# Reshaping a minibinder against a 2Fe-2S ferredoxin

The target is a 2Fe-2S ferredoxin from Cyanophyceae.

Target sequence: MQLFDNMSYPQKRFVMVCQHSSCSVQGASELLLAWQTAALPEDVIVMTSGCQGQCSTSPTVRIIPEETWYCRVKPEDVSQIVEEHLKNGQPVERLLHPRIHAQ

Starting binder: DNIYEYFRRIENASSEAEMRRIVRDGIRDFHRELGAPEDALDRTLRIADELMFQTKKYAKYFLEFAVFYLARKAQ

The predicted pose of the binder on its target:
């Protein structure tokens, strides 16, 4: 059963952007800025997180409650994630975490 | 439990650590009230510890999300 099927009011989705020091320091602030300035759907909240245990695939972006994990996300990838996944429901396969989302 | 009581406590919090404590308290209290499974409690507490509550608004949004999630898992 989907978490959203029986709700009478909007739920939020959270985009968790890792800012842990072991992630790329030079890219972390640029990635967060790209998320903060993106034209997001109204139900999407961008938040930062500390270590999520996935440093080998950093910068990691995790979307909850659905639990989509993206790896090695660069600022230029943000618009594709927003348009294809967040607006149109199609995960960006090239960025999916290879072990969490093995196919 | 009344979620607006937790929102009031978050508004009065003086630090991120205090906000996280309030959010975690709310998660535990609503888990108990709703009877949600232990794995749902564990998941919401782990995410609360991973998030950075940079604003009071985001702490409230996350608590609301967590309570909704727990309610769904209790059904």

All structures and binding outcomes here are computed predictions, with no experiment behind them.

## The binder's loop and its flanking helices

The first variant makes three mutations in the binder, L51->S, Y58->F and R72->L, and its predicted binding strength is far lower than that of the starting design, our baseline. Originally, loop residue L51 rests on the target's M16 and M47, Y58 in helix 4 also meets M47, and R72 has no lasting partner. The variant cannot be placed reliably on the target. Serine probably leaves those hydrophobic methionines uncovered, but the three effects cannot be separated.

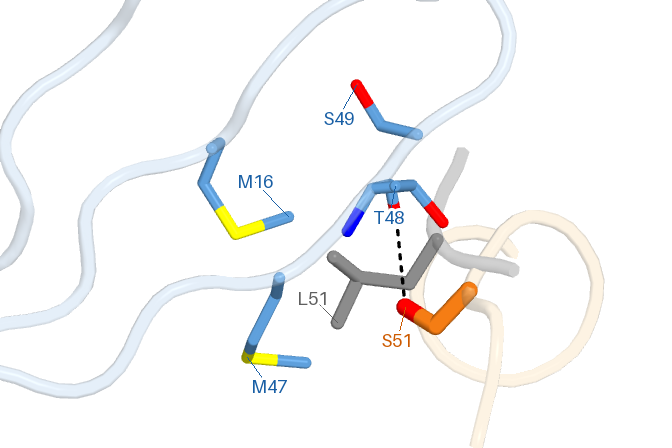
L51->S beside target M16 and M47, with the old side chain gray, the new one orange and target residues blue. Throughout, dashed lines are the polar contacts of just the one model drawn; the discussion ignores those that don't recur across predictions.

With R43->P, L51->F and M52->S, the binder is predicted to bind more loosely. In the baseline, R43 forms a salt bridge with target E67, and M52 lies against target T48 and S49. No dependable pose emerges. Proline removes the charge and may also distort helix 3.

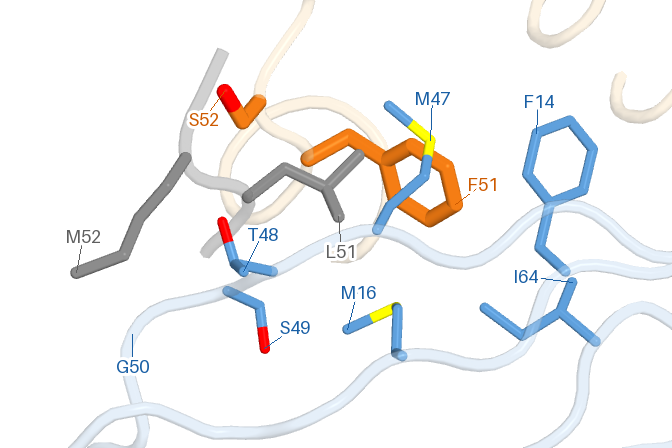
L51->F and M52->S near target M16, M47, T48 and S49.

The modelled grip of the L51->S, F68->H variant is looser than the baseline's. Both mutations put polar groups where hydrophobic ones met target methionines, M7 in the case of F68. Its docking is too uncertain to show new contacts.

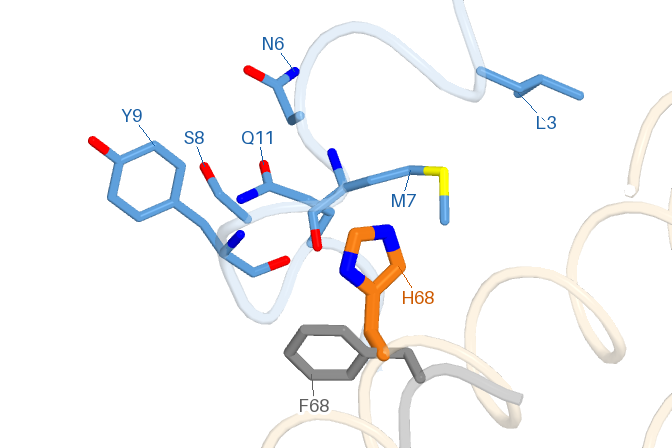
F68->H near target N6, M7, Y9 and Q11.

Predicted binding strength for R43->D with L51->Y is lower than the baseline's. Again the pose is unresolved. Aspartate could repel target E67, which arginine attracted, and tyrosine may fit poorly into leucine's place.

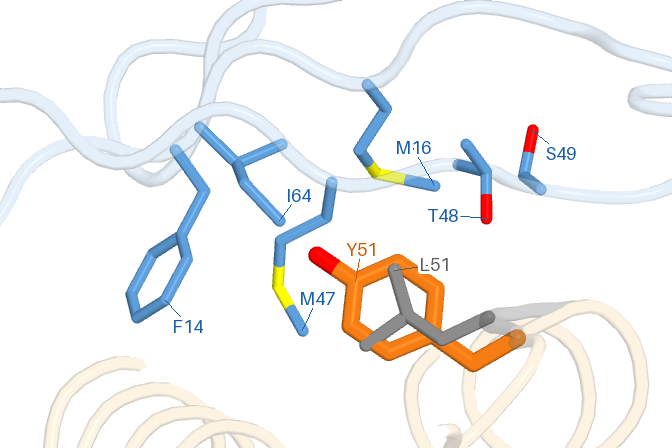
L51->Y near target F14, M16, M47 and I64.

With L51->E alone, the binder is expected to hold the target more loosely. There is no trustworthy pose, but this loss belongs to position 51. A carboxylate is presumably costly to bury against target M16 and M47.

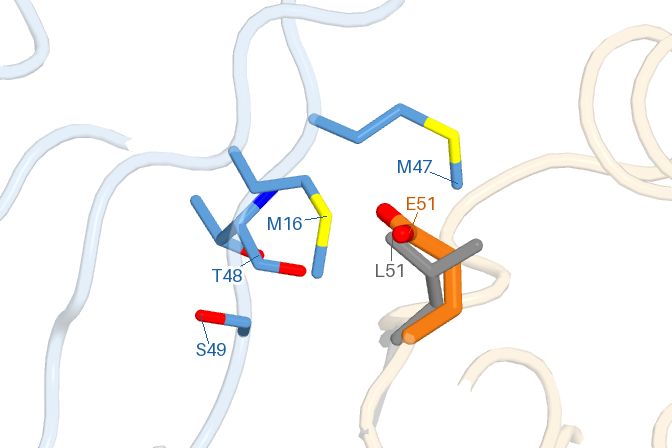
L51->E, with the variant laid onto the baseline's pose, beside target M16 and M47.

The M52->I variant's computed grip is about the same as before, so the baseline stays. Isoleucine keeps methionine's packing against target T48 and S49, along with the hydrogen bond to T48, which joins the two backbones and needs no particular side chain.

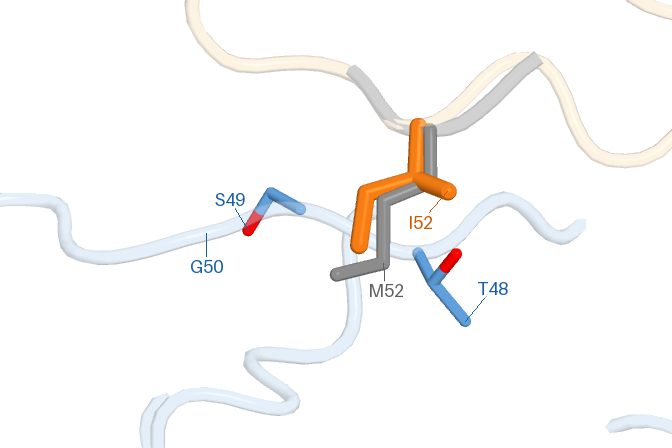
M52->I beside target T48, S49 and G50.

Predicted binding strength for L51->V is lower than the baseline's. The complex is again poorly defined. Valine is hydrophobic but shorter and branched nearer the backbone, which suggests that fitting against target M16 and M47 depends on shape as well as greasiness.

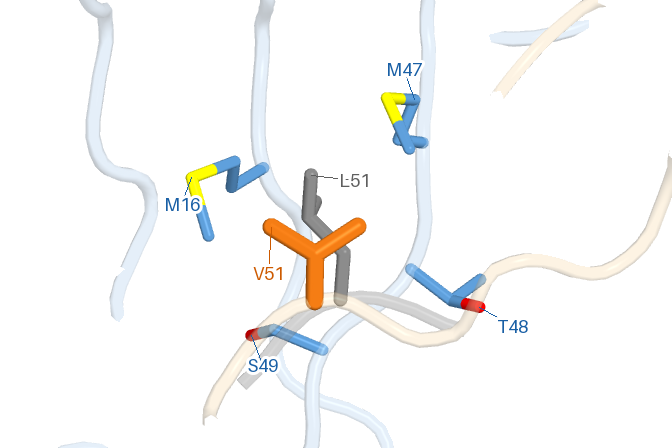
L51->V beside target M16 and M47.

## Along the target's strands and N-terminal segment

With M52->H and F68->Q, the binder is predicted to bind more tightly, and this becomes the baseline. H52 keeps methionine's contacts and adds a hydrogen bond to target T48. Q68 lies against target Q11, where phenylalanine had touched M7. Both polar side chains find polar neighbours, so either could account for the gain.

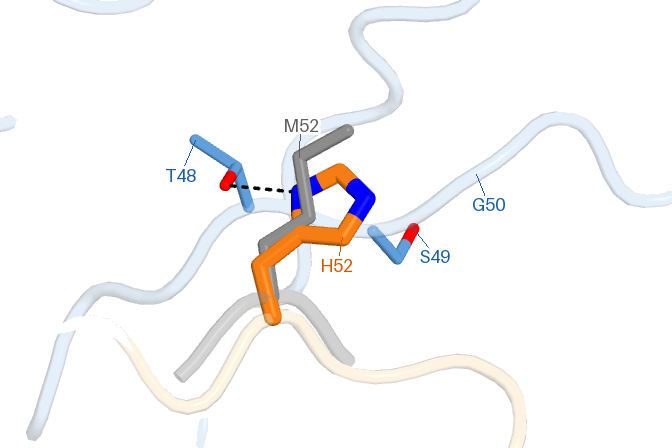
M52->H beside target T48, S49 and G50.

The modelled grip of the I47->L, Y58->Q, Y61->E variant is far tighter than before, and all three mutations carry forward. L47 stays on target M16 and I64 but leaves R62. Q58 keeps target M47 and gives up I45, while E61 keeps I45 and gives up target K12 and F14. These thinner contacts do not explain so large a gain, and no single mutation can claim it.

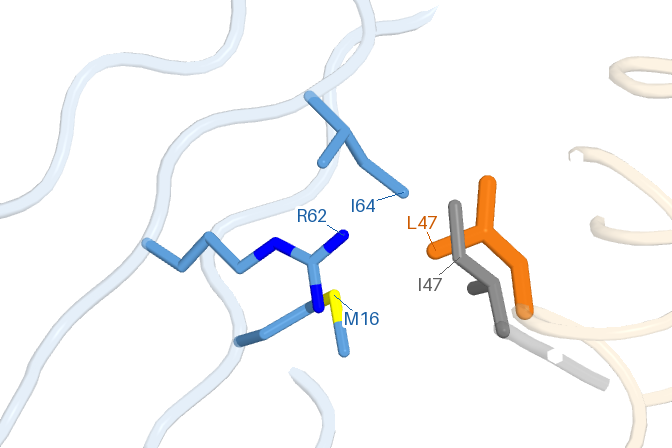
I47->L among target M16, R62 and I64.

With H52->Q and V67->Y, the binder is expected to bind much like the baseline, which is retained. Glutamine reproduces histidine's hydrogen bonds to target T48 and its packing on T48 and S49, so it looks a reasonable substitute. Y67 loses valine's contact with target F4, and binder L47 slips off target M16, with little net effect.

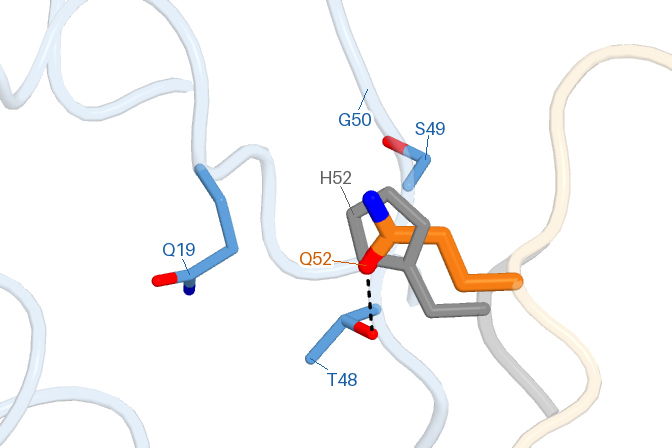
H52->Q near target Q19, T48, S49 and G50.

The computed grip of the H52->T, Y69->Q variant is looser than the baseline's. T52 retains only the backbone bond to target T48, losing the other hydrogen bond and the packing. Q69 still touches target P65, as tyrosine did, though binder F65 parts from target Q11. Threonine may be too short, since the similarly branched isoleucine kept the packing, but position 69 could share the blame.

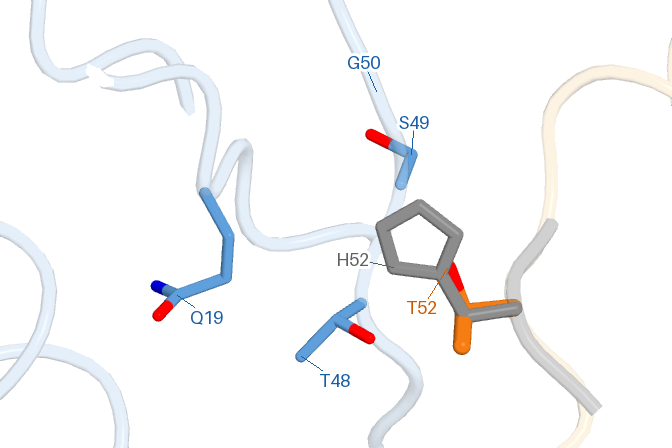
H52->T near target Q19, T48, S49 and G50.

Predicted binding strength for Y4->E is roughly level with the baseline's, and the mutation is not kept. Neither residue at this helix 1 position holds a stable contact with the target. Binder E64 and Q68 newly touch target Y9, without evident benefit.

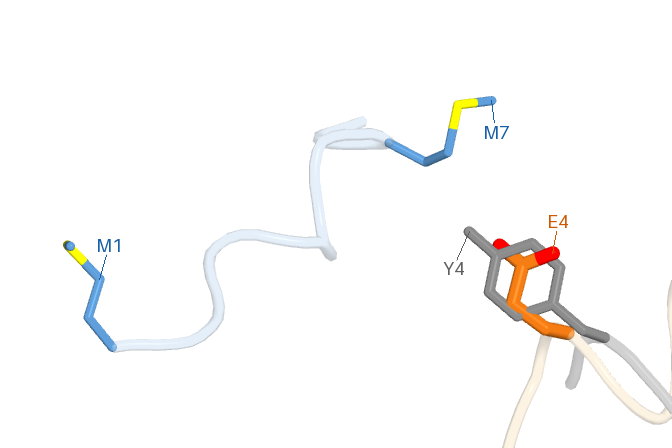
Y4->E with target M1 and M7.

## Helices 3 and 4 around target I64

With L47->E and L51->P, the binder is predicted to bind far more loosely. P51 still meets target M16 and M47, but E47 abandons leucine's contacts with target M16 and I64. It pairs with target R62 and sits near the like charge of target E67. Binder E50 meanwhile loses its own bridge to R62 and touches target Q52. The new salt bridge thus seems merely to replace an old one at the cost of hydrophobic packing, and proline may also strain the loop.

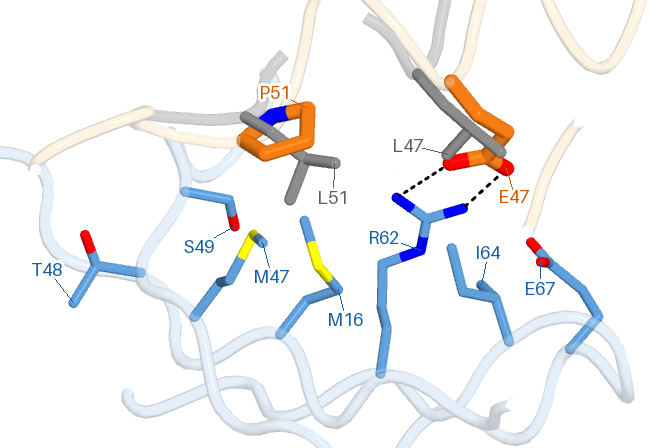
L47->E and L51->P near target M16, M47, R62, I64 and E67.

The R43->W variant's modelled grip is tighter than before, making it the new baseline. Arginine had a salt bridge to target E67 and a hydrogen bond to the backbone of target P65. Tryptophan gives those up, yet still lies against both residues, hydrogen-bonds to E67 and reaches target I64. The broad indole probably suits this partly hydrophobic patch, with its NH available to the carboxylate. Helix 4 also engages further: binder F65 touches target K12, Q68 bonds to the K12 backbone, and Y69 gains a backbone hydrogen bond with target Q11.

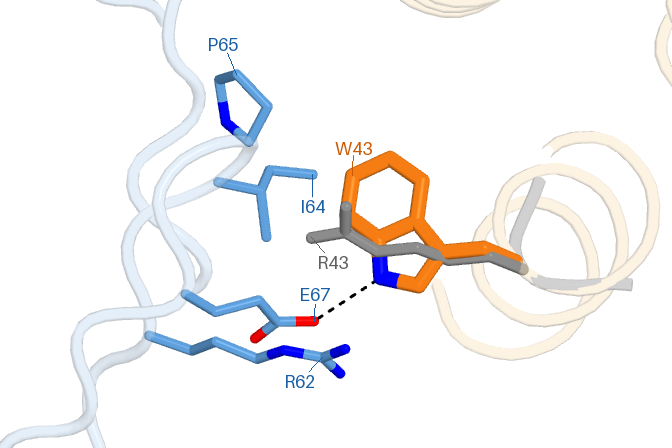
R43->W beside target R62, I64, P65 and E67.

Predicted binding strength for E64->K with F65->Y is far lower than the baseline's. Binder position 64 only grazes the target before and after. F65 was nestled among target Q11, K12, F14, I64 and P65, whereas tyrosine keeps only F14 and I64. The hydrogen bonds from binder positions 65, 68 and 69 to target Q11 and K12 disappear, as does W43's packing on target E67. New contacts with target F4 do not compensate. The added hydroxyl may dislodge the helix, though the charge reversal could contribute.

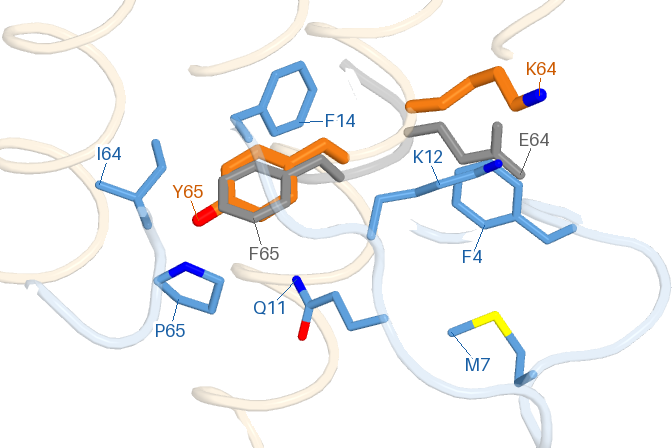
E64->K and F65->Y near target F4, Q11, K12, F14, I64 and P65.

With E50->K, F53->A and F65->W, the binder is expected to bind far more loosely, and the baseline stands. K50 keeps the backbone bond to target G50 and gains contacts with target C51 and Q52, but forfeits the salt bridge to R62. A53 scarcely reaches target M47, which phenylalanine covered. W65 preserves F65's contacts and bonds to the target's K12 backbone, while binder Q68 loses its bond there. Binder H52 also trades a hydrogen bond to target T48 for a backbone one. The losses at 50 and 53 look the likelier causes, though neither is isolated.

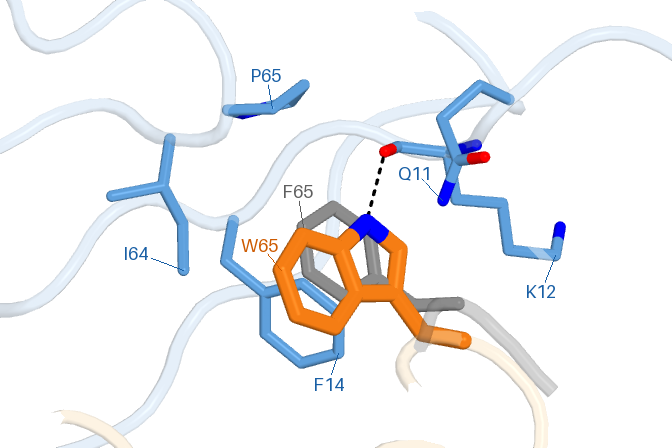
F65->W among target Q11, K12, F14, I64 and P65.

## The interface as a whole

The best design carries R43->W, I47->L, M52->H, Y58->Q, Y61->E and F68->Q, and is predicted to bind far more strongly than the starting one.

Final binder: DNIYEYFRRIENASSEAEMRRIVRDGIRDFHRELGAPEDALDWTLRLADELHFQTKKQAKEFLEFAVQYLARKAQ

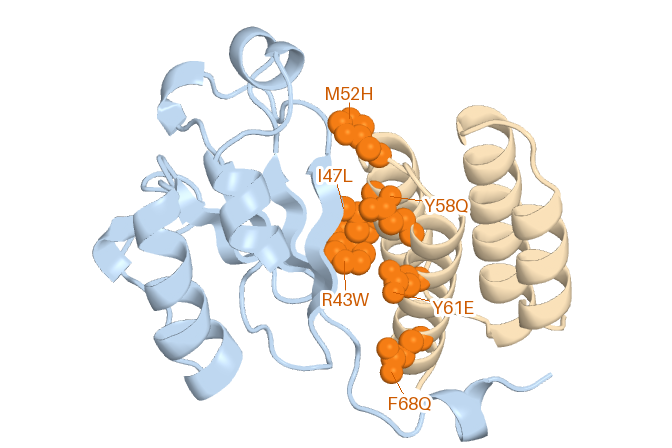
The final complex, with the target pale blue, the binder pale orange and side chains that differ from the start as orange spheres.

The predictions favor hydrophobic cover for the target's strands: binder L47, L51 and F53 over target M16, M47 and I64, with binder F65 against target F14, I64 and the neighbouring loops. Tryptophan at binder position 43 extends that cover while hydrogen-bonding to target E67.

Around this core, they favor glutamate at binder position 50 facing target R62, and at 52 a side chain that both packs and hydrogen-bonds at target T48, such as histidine or glutamine. Binder Q58, E61 and Q68 are favored too, though only as parts of combined changes.

They argue most directly against shortening or charging L51. With less certainty, because the mutations came in groups, they also disfavor an acid at binder position 47, proline or aspartate at 43, lysine at 50, small side chains at 52 or 53, and tyrosine at 65 alongside lysine at 64.